# Fitting a helical minibinder to a bacterial cytochrome c domain

The binder covered a surface made of a short helical stretch and several neighboring loops, where alanines, prolines and a phenylalanine lay among exposed backbone groups. This surface belonged to a bacterial cytochrome c domain-containing protein.

Target sequence: MNKYLLGAVLGTIFSFSASAQDITKGKAVYNSNCVACHQAAGQGIPNAFPPLAKSDWLNKDHNRSIKQIIKGSSGPMTVNGKTYNGAMPPQSTLTDQQVADVLTYVYSNWGNNKKKVTPAMVKAQRKS

Starting binder, 63 residues: DKELEELKARQLKKHFNFEAKNPRFAKNKKFKKIFKEFEKAAKNGGDYSDYVKLFMKIMESLR

Computed backbone of the complex, before any changes:
């Protein structure tokens, strides 16, 4: 009985360590792939690139956000009441883990909904 | 910072090339002129802020 309880506690400790590294890896991906357009605080650029900070678009549908990264997007979108007409190129060099890490970083910052994105969620969006 | 600035410049250059393939610009003379300015800046070692200014000009041309 007690041996099974100790195993559960160890599993919880490992989860904490994995979360910390995912945030660091997510920030690194953001700096290499996203920051040029969305800026250091996720504020975007007026009339050109939508904000990721406090983004109603981002926080409404994380699966749509995953698809935007892996498949890109174009055409008009409305973020926090403002329309953006630019295109977002697909980030085709990013792995499922890197996409998960960068979106978890974005969601955990700048007043967003703190959604945790997993590689399995990314893999699912590649197939749909 | 110099490495981060160079990464940002490369990323925005990739974005420019992606937008150049967008059909909405195929016959847009303003875009073609601004894209020539971008190509010249890219050859002459333009920095990230140069590319941001040129991208803002493109977006203004769509209004």
């Amino acid at each position: 009985m007690n041996k099974y309880l100790l195993g559960a506690v160890l599993g919880t400790i490992f989860s904490f360590s994995a979360s910390a590294q995912d945030i660091t890896k997510g920030k690194a991906v953001y700096n290499s792939n996203c920051v040029a357009c969305h800026q250091a605080a996720g504020q975007g650029i007026p009339n050109a690139f939508p904000p990721l900070a406090k983004s109603d678009w981002l926080n409404k549908d994380h699966n749509r956000s995953i698809k935007q990264i892996i498949k890109g997007s174009s055409g008009p979108m409305t973020v926090n009441g403002k329309t953006y007409n630019g295109a977002m190129p697909p980030q085709s060099t990013l792995t499922d883990q890197q996409v998960a890490d960068v979106l978890t970083y974005v969601y955990s910052n700048w007043g967003n909904n703190k959604k945790k994105v997993t590689p399995a969620m990314v893999k699912a969006q590649r197939k749909s | 910072d110099k490495e981060l600035e160079e990464l940002k410049a490369r990323q925005l250059k990739k974005h420019f090339n992606f937008e150049a393939k967008n059909p909405r610009f195929a016959k847009n003379k303003k875009f073609k002129k601004i894209f020539k300015e971008f190509e010249k800046a890219a050859k002459n070692g333009g920095d990230y802020s140069d590319y941001v200014k040129l991208f803002m000009k493109i977006m203004e041309s769509l209004r």

The binder's helix 1 ran from the target's helical stretch, N31 to C37, past F49 to the loop spanning A87 to P90. Helix 4 lay against target I45, A48 and F49, while helix 2 reached target N85. All structures and binding outcomes here were computed rather than measured. Each step altered the working design, meaning the best design so far, and was compared with it.

## Helices 1 and 2 at the target's A87 loop

The first step, H15V, ranked higher than the starting design. In helix 1, histidine had rested against target F49 and P89 and hydrogen-bonded to the backbone of A87. Valine gave up that bond but kept both nonpolar contacts, suggesting that a compact hydrophobic group suited the site. Elsewhere, binder R24 gained a bond to the target's S74 backbone and binder F25 met target G86, while binder L4 left target N31 and binder E19 lost its bond to target A87. H15V was carried forward.

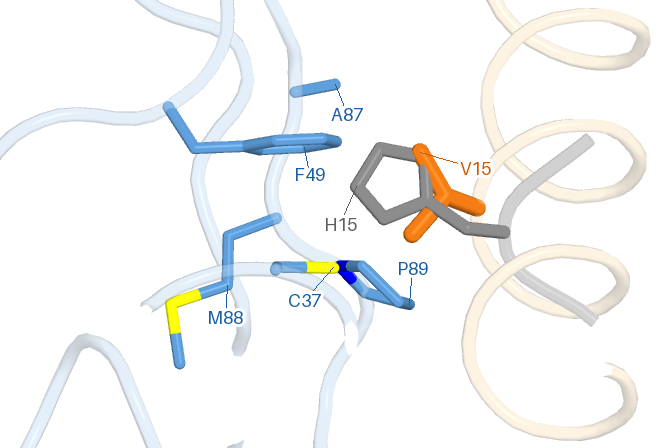
H15V beside target F49, A87 and P89, with the old side chain gray, the new one orange and target residues blue. In every panel, a dashed line is a polar contact in that particular model; only those that persist from model to model count as bonds in the text.

With F25E in helix 2, predicted binding was greatly reduced. The phenylalanine had covered target G86 and A87, whereas the variant could not be placed reliably. A carboxylate is costly to remove from water and probably made a poor cover for these small, uncharged residues. F25 stayed.

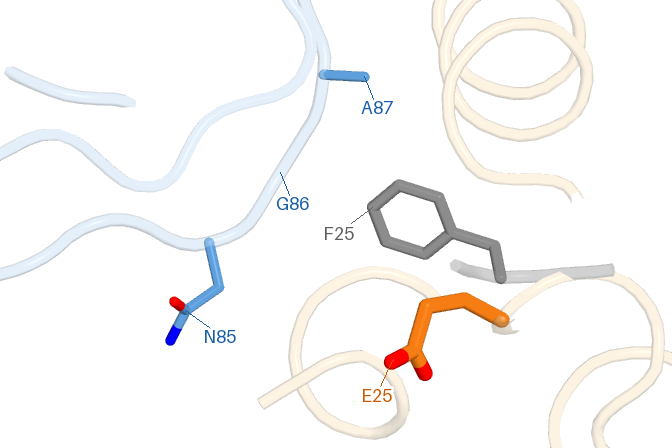
F25E, overlaid on the earlier pose, near target N85, G86 and A87.

## Helix 4 against target F49

F55I ranked far lower than the working design and was dropped. The original ring had lain against target A48 and F49, and with isoleucine no dependable arrangement emerged. Both side chains are hydrophobic, so the loss probably reflected shape or reach.

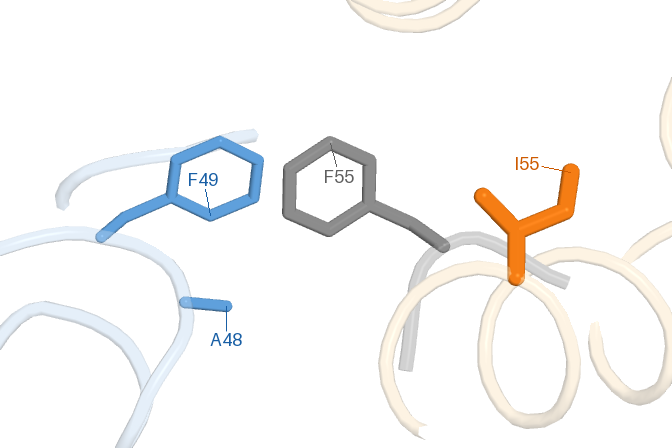
F55I beside target A48 and F49.

At the same position, F55V was computed to be strongly unfavorable. Valine still touched target F49 but no longer reached A48. Binder F25 and M59 both left target G86, although binder L12 and E19 picked up target A36 and A87, respectively. Together, these steps suggested that smaller, beta-branched side chains could not replace the broad ring, and F55 was retained.

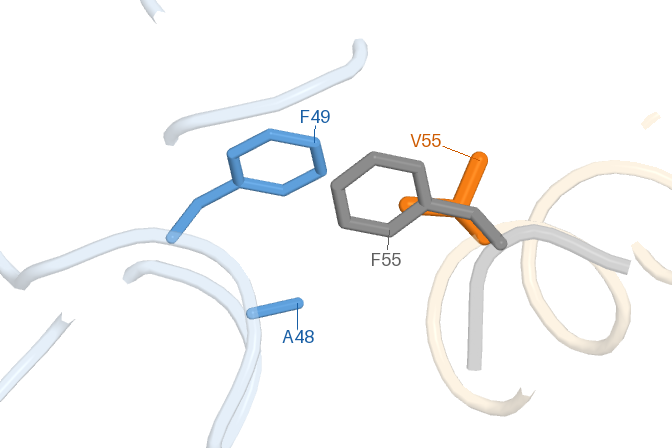
F55V beside target A48 and F49.

## Helix 1 along the target's helical stretch

Q11D sharply reduced predicted binding. The glutamine had nestled against target S32, N33 and A36, hydrogen-bonding to the backbone of N31, S32, C34, V35 and A36. The aspartate variant had no reliable placement and was discarded. Aspartate is shorter and, when charged, cannot donate hydrogen bonds to backbone carbonyls, which plausibly undid this network.

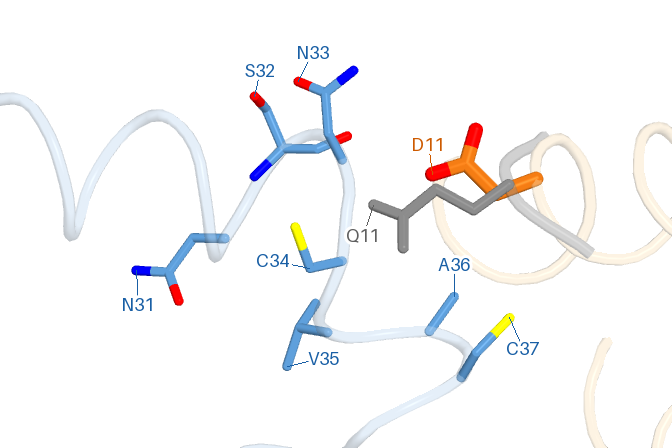
Q11D along target residues N31 to C37.

One turn away, K8T ranked far lower. Lysine had leaned on target V35 and A36, presumably through the hydrocarbon part of its side chain, and threonine left the binder's position uncertain. Its short reach or weaker preference for helices could have been responsible. K8 remained.

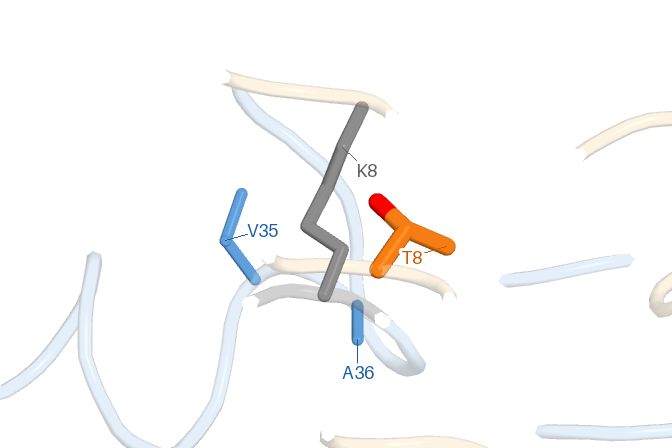
K8T next to target V35 and A36.

## Helix 1 at the target's proline pair

Predicted binding was much reduced by F18L. Phenylalanine had spread across target A87, M88, P89 and P90, but no trustworthy complex was obtained with leucine. Aromatic faces stack well on proline rings, an interaction that leucine probably could not reproduce. The working design kept F18.

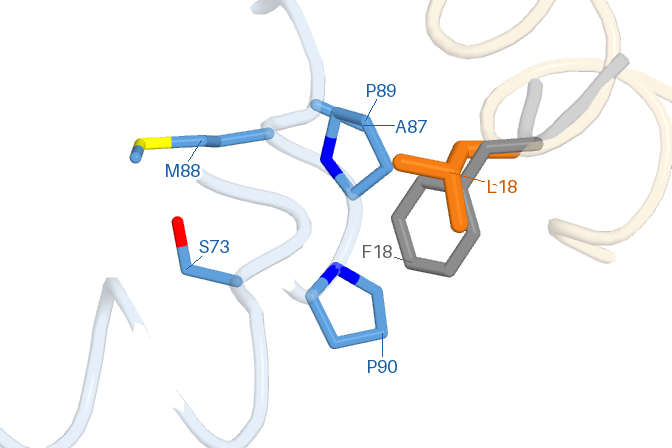
F18L, overlaid on the earlier pose, with target S73 and A87 to P90.

## The interface margins and helix 4

The paired substitutions E6R and S49K were computed to be strongly unfavorable and were set aside. These binder positions, in helices 1 and 4, made no lasting contact with the target before or after, so contacts did not explain the result. The pair added positive charge, but neither substitution could be blamed individually.

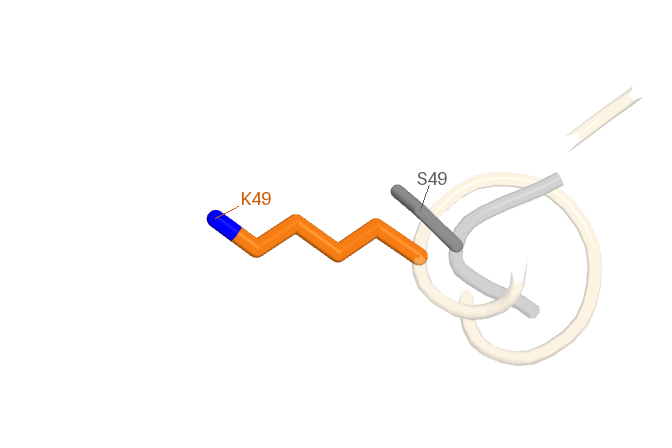
S49K on the binder, with no target residue near enough to be drawn.

M56L and L62M, made together in helix 4, improved predicted binding. Position 56 only grazed target I45, P46 and A48 with either side chain, and position 62 had no persistent partner at this step. The contacts revealed neither why the pair helped nor which member mattered. Both entered the working design.

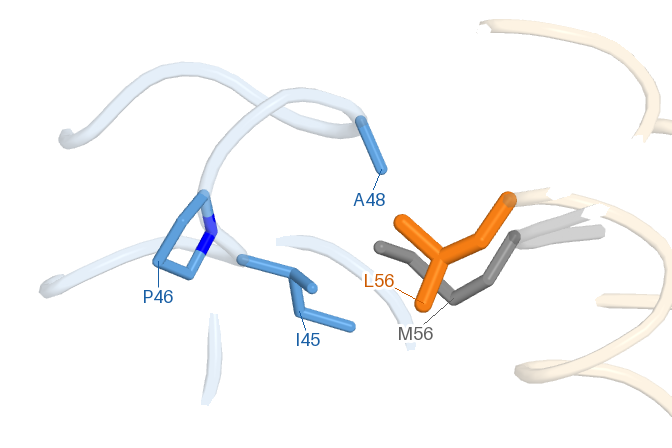
M56L near target I45, P46 and A48.

## The target's A48 and A87 loops

F18Y left predicted binding essentially unchanged. Tyrosine covered the same target stretch, A87 to P90, consistent with the ring doing the work and the hydroxyl adding little. The substitution was not adopted.

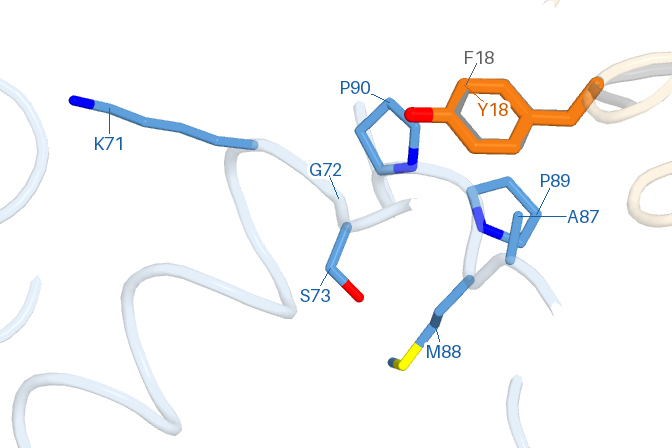
F18Y among target K71 to S73 and A87 to P90.

In helix 4, M59L ranked lower and was not kept. Methionine had touched target A48 and G86, whereas leucine met only A48. Farther off, binder L4 regained target N31. Leucine's forked, less flexible bulk may have sat awkwardly between the two loops.

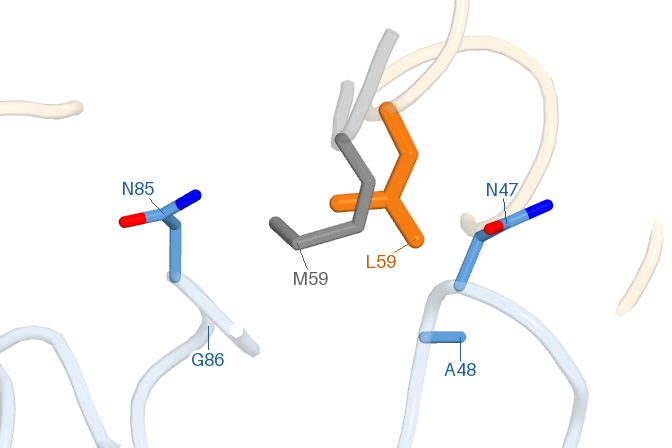
M59L with target N47, A48, N85 and G86.

Back in helix 1, F18G was computed to be highly unfavorable. Glycine removed the entire side chain that had covered target A87 to P90, and the binder could no longer be positioned with confidence. Lost packing and a more flexible helix were both plausible causes, and F18 stayed.

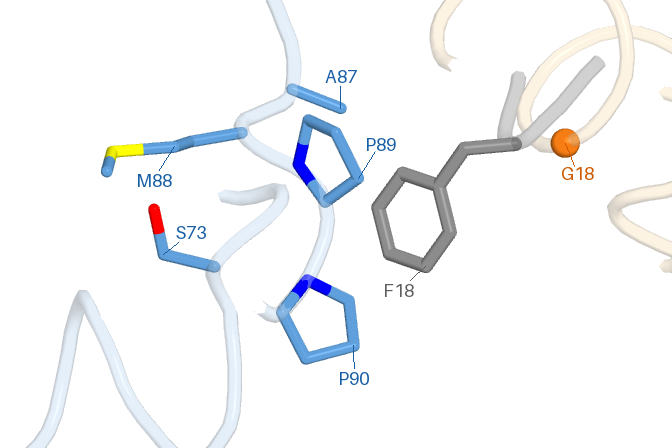
F18G, overlaid on the earlier pose, near target S73 and A87 to P90.

## Helix 1 between target A36 and F49

K8L ranked far below the working design and was rejected. Where lysine had contacted target V35 and A36, leucine contacted A36 and F49, and the binder shifted. Binder L4 moved onto target V35 and A36. Binder Q11 gained a hydrogen bond to target Q91 but lost its contact with N33 and its bonds to the N31 and S32 backbone. Since leucine favors helices, this result and K8T together suggested that lysine's reach or charge mattered.

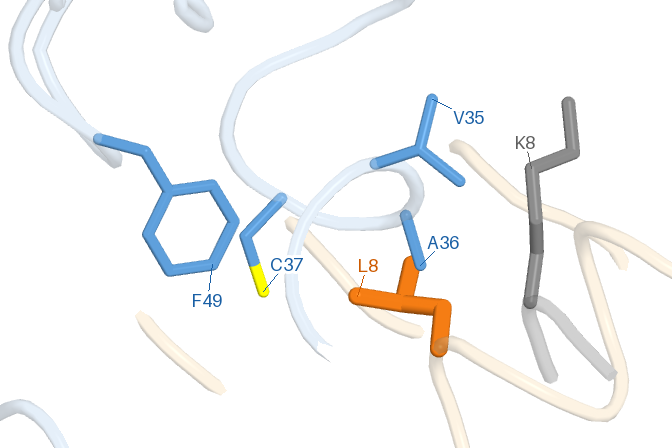
K8L beside target V35, A36, C37 and F49.

After L12Y, predicted binding was greatly reduced. Leucine had touched target F49. Tyrosine kept that contact, added A36 and C37, and hydrogen-bonded to the A36 backbone, while binder L4 reached target N31. These gains did not explain the decline, though crowding or the cost of burying a hydroxyl might have outweighed them. L12 was retained.

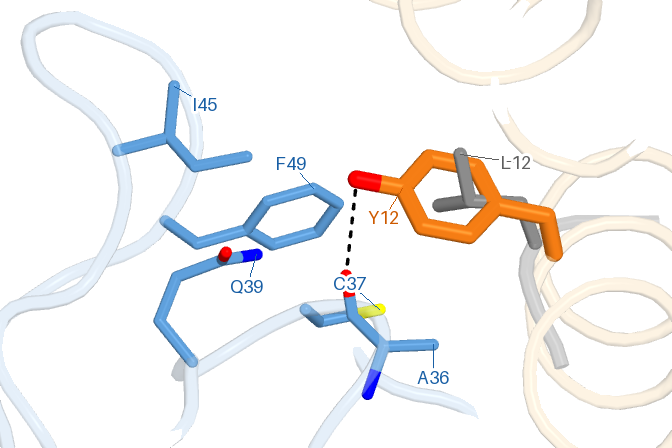
L12Y among target A36, C37, Q39, I45 and F49.

## Helix 1 over target A87 to P90

The combination of V15I and F18I ranked far lower and was discarded. Valine had contacted target P89 and phenylalanine the stretch from A87 to P90, but the variant had no dependable placement. Losing the ring would fit the earlier results at position 18, although the effect of V15I could not be separated.

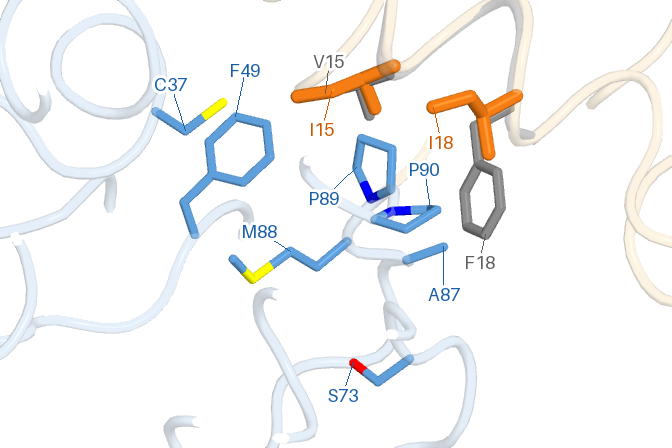
V15I and F18I, overlaid on the earlier pose, with target F49 and A87 to P90.

With L7Q and F18W together, predicted binding was about unchanged. Leucine had rested on target S32, while glutamine only brushed N31 and S32. Tryptophan preserved the contacts from target A87 to P90 and added hydrogen bonds to the S73 and M88 backbone, but binder F25 lost target A87. A larger ring appeared tolerable, although the two substitutions might have offset each other. Neither was carried forward.

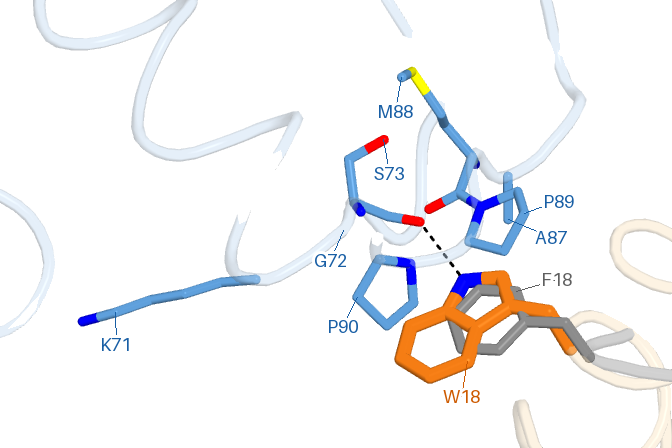
F18W with target S73 and A87 to P90.

F18L, now tried in the working design containing L56 and M62, again ranked far lower. This time the complex could be modelled, and leucine reached target A87 and P89 but missed M88 and P90. Binder V15 gained target F49 and binder E19 engaged target A87, yet binder N22 and R24 lost their bonds to target S74, and binder F25 left target G86. The ring, which was kept, may therefore have helped seat its neighbors too.

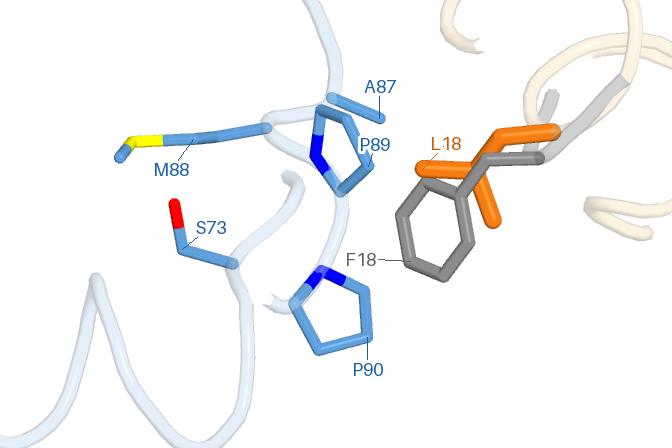
F18L beside target S73 and A87 to P90.

## The C-terminal part of helix 4

M59A was computed to be favorable and joined the working design. Alanine sat against target N47 and A48, where methionine had spanned A48 and G86. Binder L12 gained target A36, binder V52 gained target I45, and binder E19 bonded to the target's A87 backbone, while binder Q11 lost its bonds to target N31, V35 and A36. Since alanine and leucine both gave up G86, that loss alone could not explain M59L. A small side chain may have let helix 4 settle more comfortably.

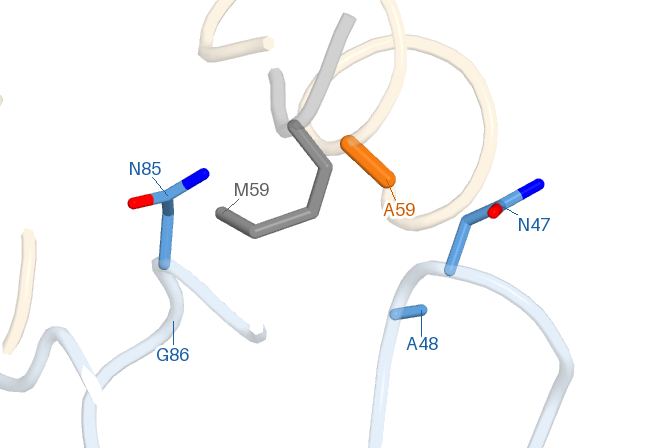
M59A with target N47, A48, N85 and G86.

S61A ranked higher and was kept. Neither serine nor alanine held a lasting contact with the target, so the interface offered no explanation. Alanine's stronger helical preference may have steadied helix 4.

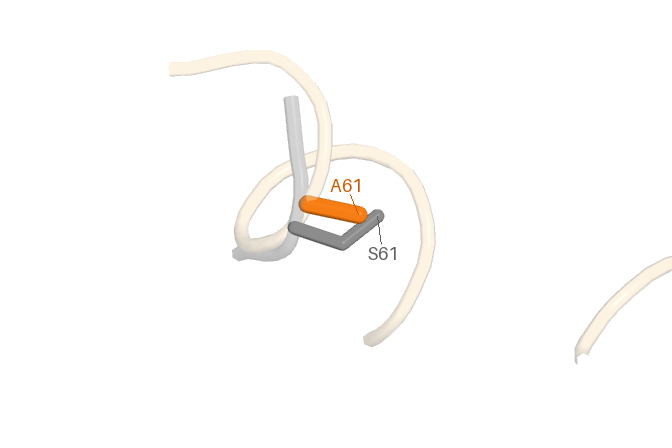
S61A on the binder, with no target residue near enough to be drawn.

## The interface as a whole

The best design combined H15V, M56L, M59A, S61A and L62M. It ranked far higher than the start, and its interface was predicted with confidence.

Final sequence: DKELEELKARQLKKVFNFEAKNPRFAKNKKFKKIFKEFEKAAKNGGDYSDYVKLFLKIAEAMR

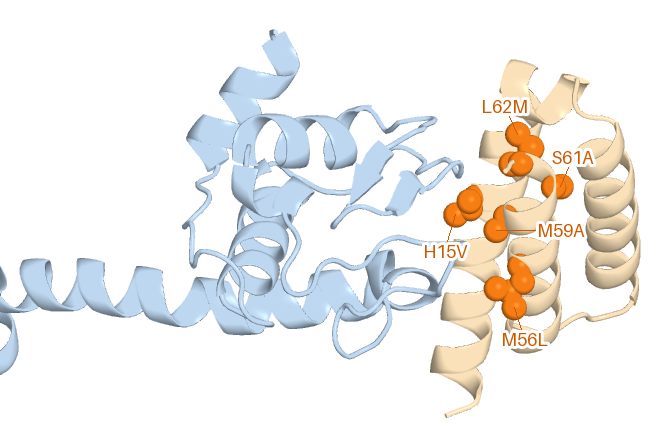
The final complex, with the target pale blue, the binder pale orange and side chains that differ from the start as orange spheres.

Against this target, the predictions favored aromatic rings over the loops: binder F18 on target A87 to P90, binder F25 on target G86 and A87, and binder F55 on target F49. Tyrosine served about equally at position 18, as did tryptophan alongside L7Q. At the target's helical stretch, the favored binder residues were a long lysine at 8, a backbone-bonding glutamine at 11 and a leucine at 12. Binder E19, N22, R24 and Y48 supplied further hydrogen bonds but were never varied.

The predictions also favored small nonpolar side chains at two contact positions, valine at 15 and alanine at 59, along with alanine away from the interface at 61. They disfavored replacing the rings with nonaromatic residues, placing acids at 11 or 25, putting threonine or leucine at 8, tyrosine at 12 or leucine at 59, and combining E6R with S49K. Fit appeared to matter more than simply adding contacts.